# Designing a minibinder for an Aquiflexum lacus protein

The target is the T9SS type A sorting domain-containing protein of Aquiflexum lacus, possibly a single domain of it.

Target sequence: REITMYRELPPGEILIYPNPGREESNILVQLSGPGKVEIRIFDATGRLVYEEKEKQEGSFVRNLDLRGLSAGMYQVIVNSGNEVMTGRLVKEE

Starting binder: MREYVEALIRILREALEKIPEDDSSYKAFKRMYSFLERMLERVLKMDPQMRRAVYFIFRIIGEKLERNPSDLLKDVKEEYEELAERMQ

Modelled complex:
């Protein structure tokens, strides 16, 4: 039986913190391995308001500057090839 | 929980001091270090969301340490493993 706390962590986990956020938030993502990652954030009307593409060596943390966004609900989508994770971000005033 | 965050910050600081800035793990360690420093400034109480975030970072640190081939992190890996035993 596999017993390593970090080698066998389940892929596809996302945490957005703080949430709700005011001036900033962070995306924490658990991935199974390295690859191209695309982060996209959509507002409540389905408009893309943030996009980032980068090679990642597995799991990652990304700081988000929310100061340019209106208060409201946003959908965060992280795509790393065969893994797609989504989360909801709430921006407060 | 503050003590655990401070222990993780120490681990990350030691890693950043030992590896060169062009090491493949440097950016990841730096970002996690910055995240934890900001968290200490913001929180007087520990809620479940904050505990989840700390545990999440703990797991990511372990992954990056395991996958980094540098001998320079040998002592840091040992310190992480000792902390991991205490966090059980």
């Amino acid at each position: 039986r596999e017993i390593t706390m970090y080698r066998e962590l389940p892929p596809g986990e996302i945490l957005i913190y703080p949430n709700p956020g005011r001036e900033e938030s962070n995306i924490l993502v658990q991935l199974s391995g390295p690859g191209k990652v695309e982060i996209r954030i959509f507002d409540a009307t389905g408009r893309l308001v943030y996009e980032e593409k980068e090679k990642q060596e597995g799991s990652f943390v990304r700081n988000l500057d929310l100061r340019g966004l209106s208060a409201g609900m946003y959908q965060v989508i992280v795509n790393s090839g065969n893994e797609v994770m989504t989360g909801r971000l709430v921006k407060e005033e | 929980m503050r003590e655990y965050v401070e222990a993780l910050i120490r681990i990350l600081r030691e890693a950043l001091e030992k590896i060169p800035e062009d090491d493949s793990s440097y950016k990841a360690f730096k970002r996690m270090y910055s995240f934890l420093e900001r968290m200490l400034e913001r929180v007087l109480k520990m809620d479940p969301q904050m505990r989840r975030a700390v545990y999440f970072i703990f797991r990511i640190i372990g992954e990056k340490l395991e996958r980094n081939p540098s001998d320079l992190l040998k002592d840091v890996k040992e310190e992480y493993e000792e902390l991991a035993e205490r966090m059980q």

All structures and changes in binding described here are computed predictions, not measurements.

## The binder's helical face and its edges

Trial 1, R31E + Q49V + A53I + F56Q, ranks far below the starting design. The variant has no reliable pose. Originally, binder Phe56 lies across the target's strands, including Leu15, Leu28 and Val29, while binder Gln49 and Ala53 meet target Tyr17. Polar glutamine may suit that greasy patch poorly, but the four substitutions cannot be separated.

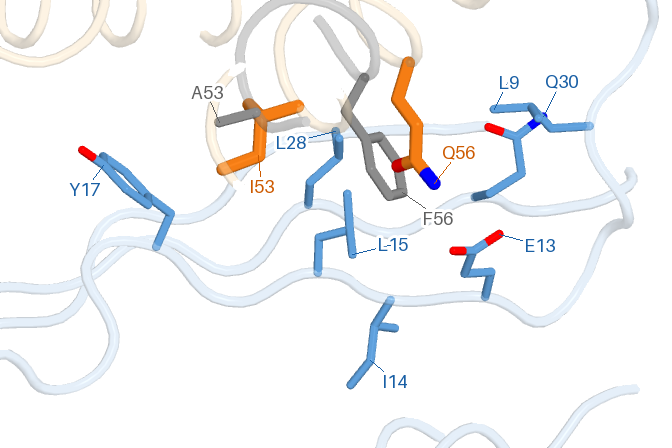
F56Q and A53I near target Leu15, Tyr17 and Leu28, with old side chains gray, new ones orange and target residues blue. These views use one predicted model apiece and draw its polar contacts as dashes; only those that persist from model to model count as bonds in the text.

In trial 2, R67I, predicted binding is sharply reduced. Binder Arg67 had hydrogen-bonded to the backbone of target Ser32, which an isoleucine side chain cannot do. No dependable pose emerges, suggesting that this edge favors a long polar residue.

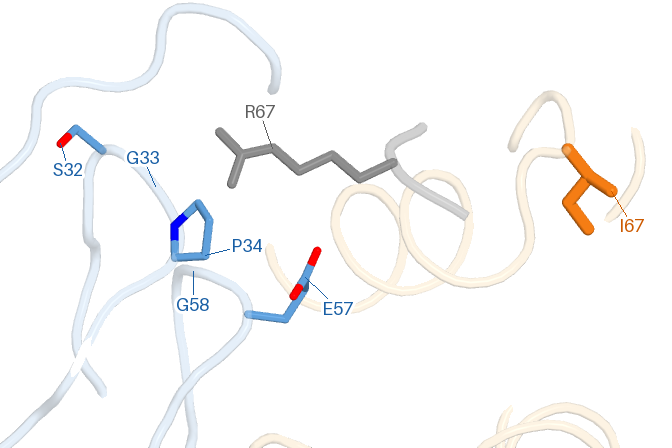
R67I overlaid on the earlier pose, near target Ser32 and Glu57.

Trial 3, A84E, is predicted to be tolerated, with no real gain. The binder's helix 4 alanine had no lasting contact, and glutamate only grazes target Ile3 and Thr4. Binder Arg67 loses its bond to target Ser32, so that particular bond seems dispensable. The starting design remains the current lead.

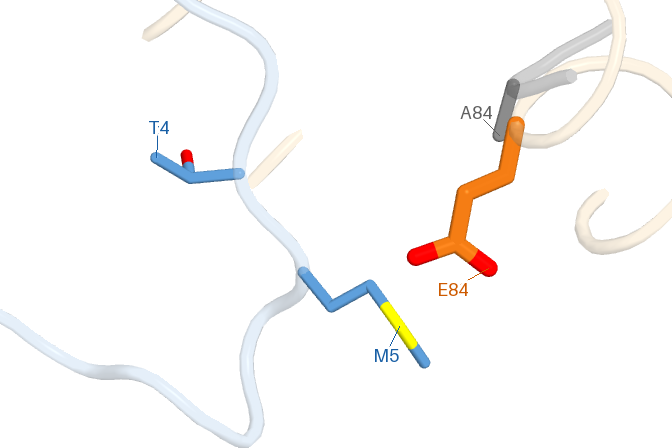
A84E near target Thr4 and Met5.

Trial 4, F35Y + A53G + E63D + Y80E, underperforms badly in silico. Its placement is too uncertain to read. Binder Phe35 had packed against target Tyr17, Asn26, Leu28 and Val61, and binder Glu63 had hydrogen-bonded to target Ser59. An added hydroxyl, a shorter acid or a helix-loosening glycine could each be responsible.

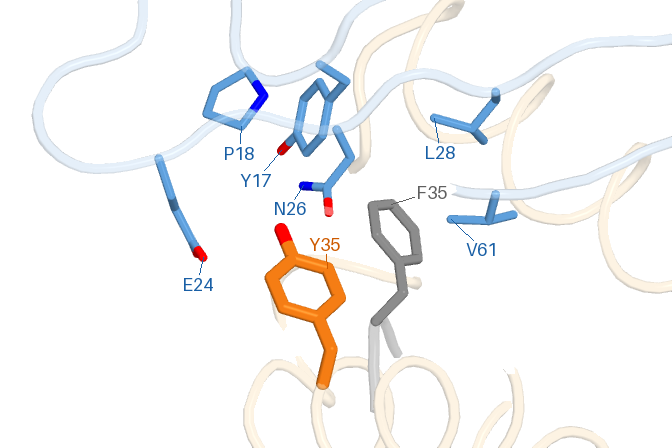
F35Y overlaid on the earlier pose, among target Tyr17, Asn26, Leu28 and Val61.

## Around target Leu28 and Ser59

Trial 5, F35M + R42L + A53V + K64D, ranks lower. Binder Met35 keeps target Asn26 and Leu28 but misses Tyr17 and Val61. The binder also loses Arg42's salt bridge to target Glu24 and Lys64's bonds to the backbone of target Glu57 and Ser59. These losses probably outweigh binder Val53's added packing on target Leu15.

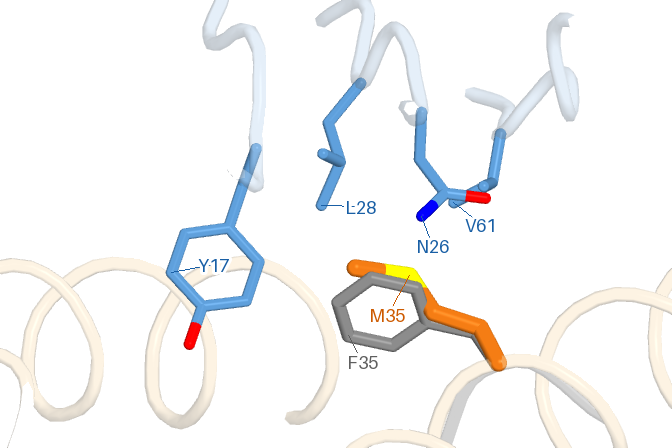
F35M beside target Tyr17, Asn26, Leu28 and Val61.

Trial 6, I57L, is superior by the score and becomes the current lead. Binder Ile57 packed on target Leu28, whereas leucine only brushes target Leu28 and Val61, so the contacts do not explain the gain. Leucine's greater preference for helices may contribute.

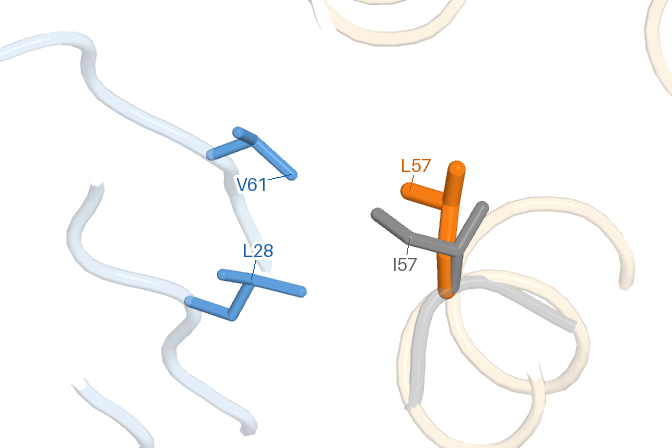
I57L facing target Leu28 and Val61.

With R42E + I60V + K64Q + S70D, trial 7 ranks far lower. Binder Val60 and Gln64 preserve their predecessors' contacts with target Ser59, and binder position 70 stays clear of the target. Binder Arg42, however, had been packing on target Tyr17 and Pro18, and glutamate hardly reaches Tyr17. Added negative charge may also suit this acidic target poorly.

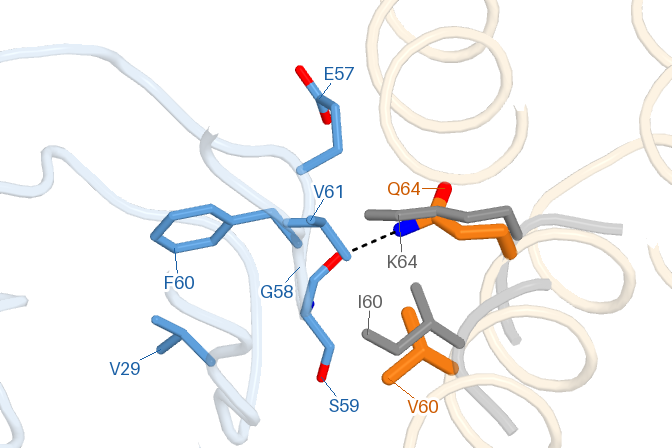
I60V and K64Q near target Ser59, Phe60 and Val61.

## The end of binder helix 3

Trial 8, R67N, is predicted to be very damaging. In the current lead, binder Arg67 hydrogen-bonds to the backbone of target Glu57. Asparagine holds no steady contact and the binder shifts, so polarity alone appears insufficient.

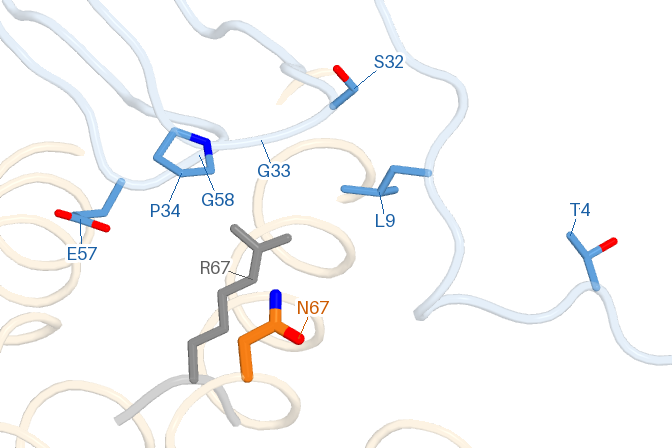
R67N near target Ser32, Glu57 and Gly58.

Trial 9, Q49T + R67Q, is markedly inferior by the score. No trustworthy pose remains to replace binder Gln49's packing on target Tyr17 or binder Arg67's backbone bond. Although Q49T complicates the reading, every replacement of Arg67 so far is consistent with a need for its reach or positive charge.

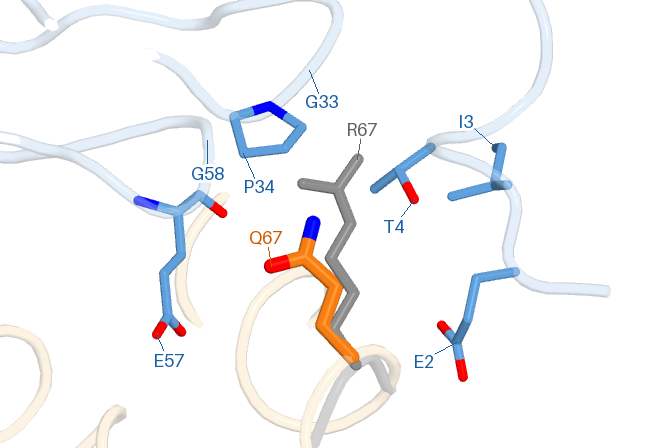
R67Q overlaid on the earlier pose, near target Glu57 and Gly58.

## Around target Leu15 and Tyr17

Trial 10, M39Y + F56M, outperforms the current lead in silico and replaces it. Binder Met39 packed only on target Tyr17. Tyrosine adds packing on target Pro18 and hydrogen bonds to target Glu24 and Asn26, using both ring and hydroxyl. Binder Met56 covers less than phenylalanine but retains target Leu15, Leu28 and Val29, while binder Arg52 gains a salt bridge to target Glu13. Neither substitution is tested alone.

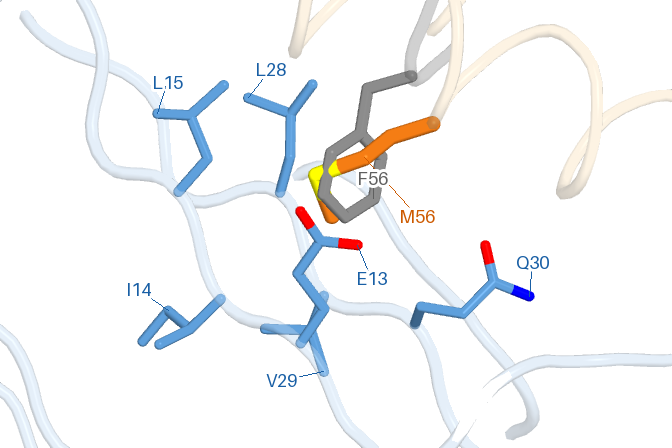
F56M over target Glu13, Leu15, Leu28 and Val29.

For trial 11, R42M + M56N + R59V + I60V, predicted binding is greatly reduced. No credible pose is found. Valine cannot reproduce binder Arg59's salt bridge to target Glu13 or its hydrogen bond to target Gln30. Asparagine at binder position 56, like glutamine earlier, swaps a hydrophobic side chain for an amide, a plausible shared weakness.

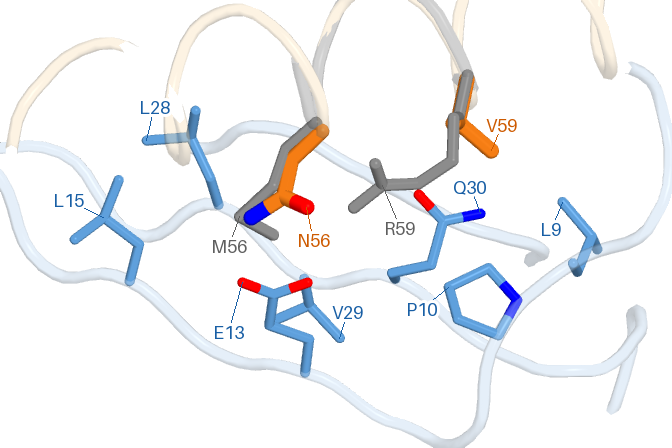
M56N and R59V overlaid on the earlier pose, near target Glu13, Leu15, Leu28 and Gln30.

## Binder helix 2 and the surface near target Arg62

Trial 12, R31Q + M32V, ranks lower than the current lead. Binder Gln31 removes a like-charge pairing with target Arg62 and hydrogen-bonds to target Gln56 and the Val61 backbone. Binder Val32, like methionine, scarcely meets target Val61. These changes look harmless, but elsewhere binder Asp47 loses its bond to target Tyr17, and binder Arg52 its bond to the target's Ile14 backbone. The cause remains unclear.

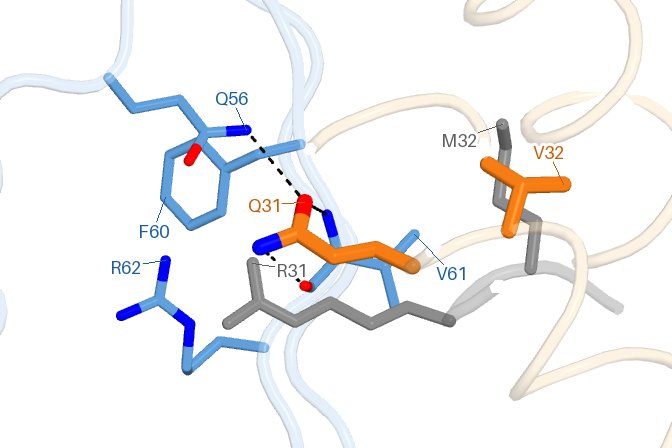
R31Q and M32V near target Gln56, Val61 and Arg62.

Trial 13, K30R, leaves predicted binding essentially unchanged. Neither side chain makes lasting contact with the target, and the charge is conserved. The current lead keeps lysine.

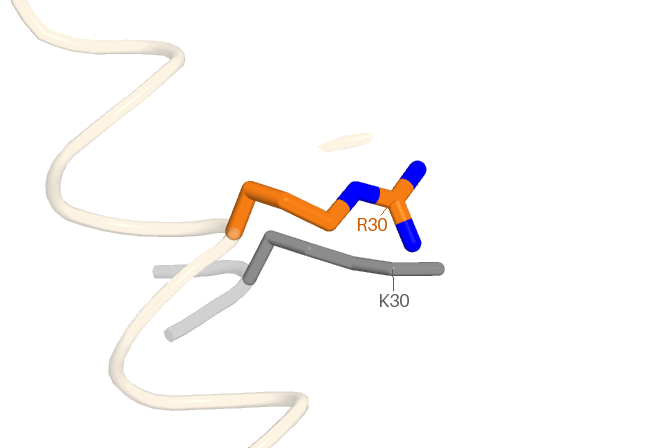
K30R, with no target residue close enough to draw.

Trial 14, Y39H + R42A + R59Q + E63L, underperforms by a wide margin in silico. The binder moves, and its residues 39 and 42 both leave target Tyr17. Binder Gln59 loses the salt bridge to target Glu13, and binder Leu63 cannot hydrogen-bond to target Ser59. New bonds from binder Ser24 apparently do not compensate.

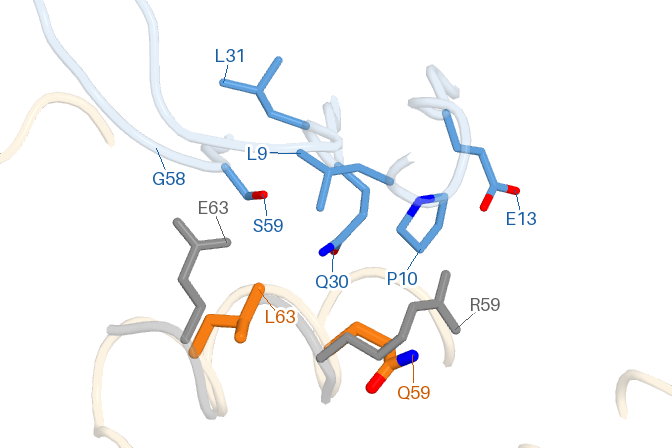
E63L and R59Q near target Glu13, Gln30 and Ser59.

Trial 15, R31F + R59I, is far inferior by the score. In a shifted pose, binder Phe31 sits on target Pro18 and Glu24, away from Arg62. Binder Ile59 loses target Glu13 and Gln30, and binder Phe35 leaves target Asn26 and Leu28. Either substitution could drive this displacement.

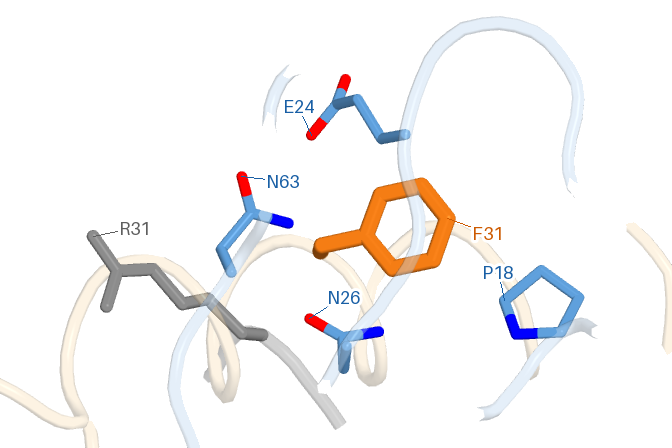
R31F near target Pro18 and Glu24, with the old binder overlaid on the new pose.

In trial 16, R31E + R38K + Q49D + M50S, predicted binding is improved, giving a new current lead. Binder Glu31 turns the like-charge pairing with target Arg62 into a salt bridge, and binder Lys38 preserves the bridge to target Glu24. Binder Asp49 and Ser50 still pack on target Tyr17, with serine supplying a hydrogen bond as binder Asp47's is lost. The charge reversal is an attractive explanation, but it is not isolated. Its presence in trial 1 shows how a group's outcome can say little about one member.

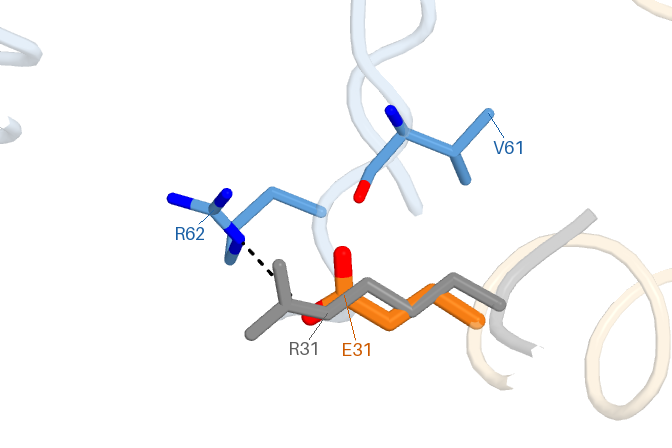
R31E beside target Val61 and Arg62.

## What the target wants from a binder

The best design, from trial 16, carries R31E + R38K + M39Y + Q49D + M50S + F56M + I57L. It ranks far higher than the start and has a confidently predicted interface.

Final binder: MREYVEALIRILREALEKIPEDDSSYKAFKEMYSFLEKYLERVLKMDPDSRRAVYMLFRIIGEKLERNPSDLLKDVKEEYEELAERMQ

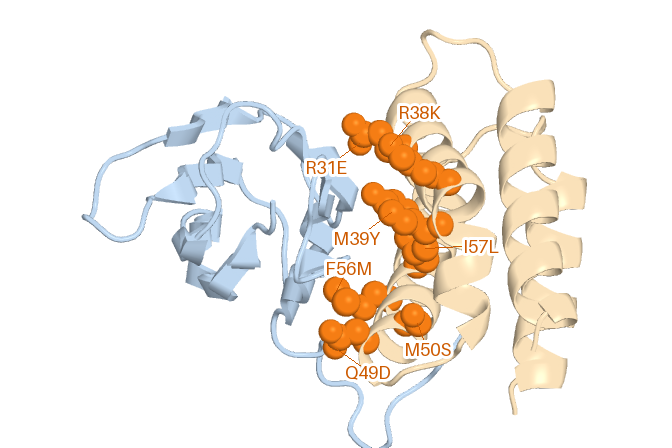
The final complex, target pale blue and binder pale orange, with side chains that differ from the start as orange spheres.

The predictions favor a hydrophobic center, with binder Phe35, Met56 and Leu57 covering target Leu28 and its surroundings. Target Tyr17 is enclosed by binder Phe35, Tyr39, Arg42, Val43, Asp49 and Ser50, a mix of rings, aliphatic surfaces and hydrogen-bonding groups.

Around this center, they favor complementary charges: binder Glu31 opposite target Arg62, binder Lys38 opposite target Glu24, and binder Arg52 opposite target Glu13. Binder Glu63 and Lys64 provide long polar side chains that hydrogen-bond to target Ser59.

The predictions argue most directly against replacing binder Arg67, even though it has no steady contact in the final model. They also disfavor amides at binder position 56 and removal of binder Arg42 or Arg59, although that evidence comes only from combined substitutions. The changes tried at peripheral binder positions 30 and 84 offer no predicted benefit.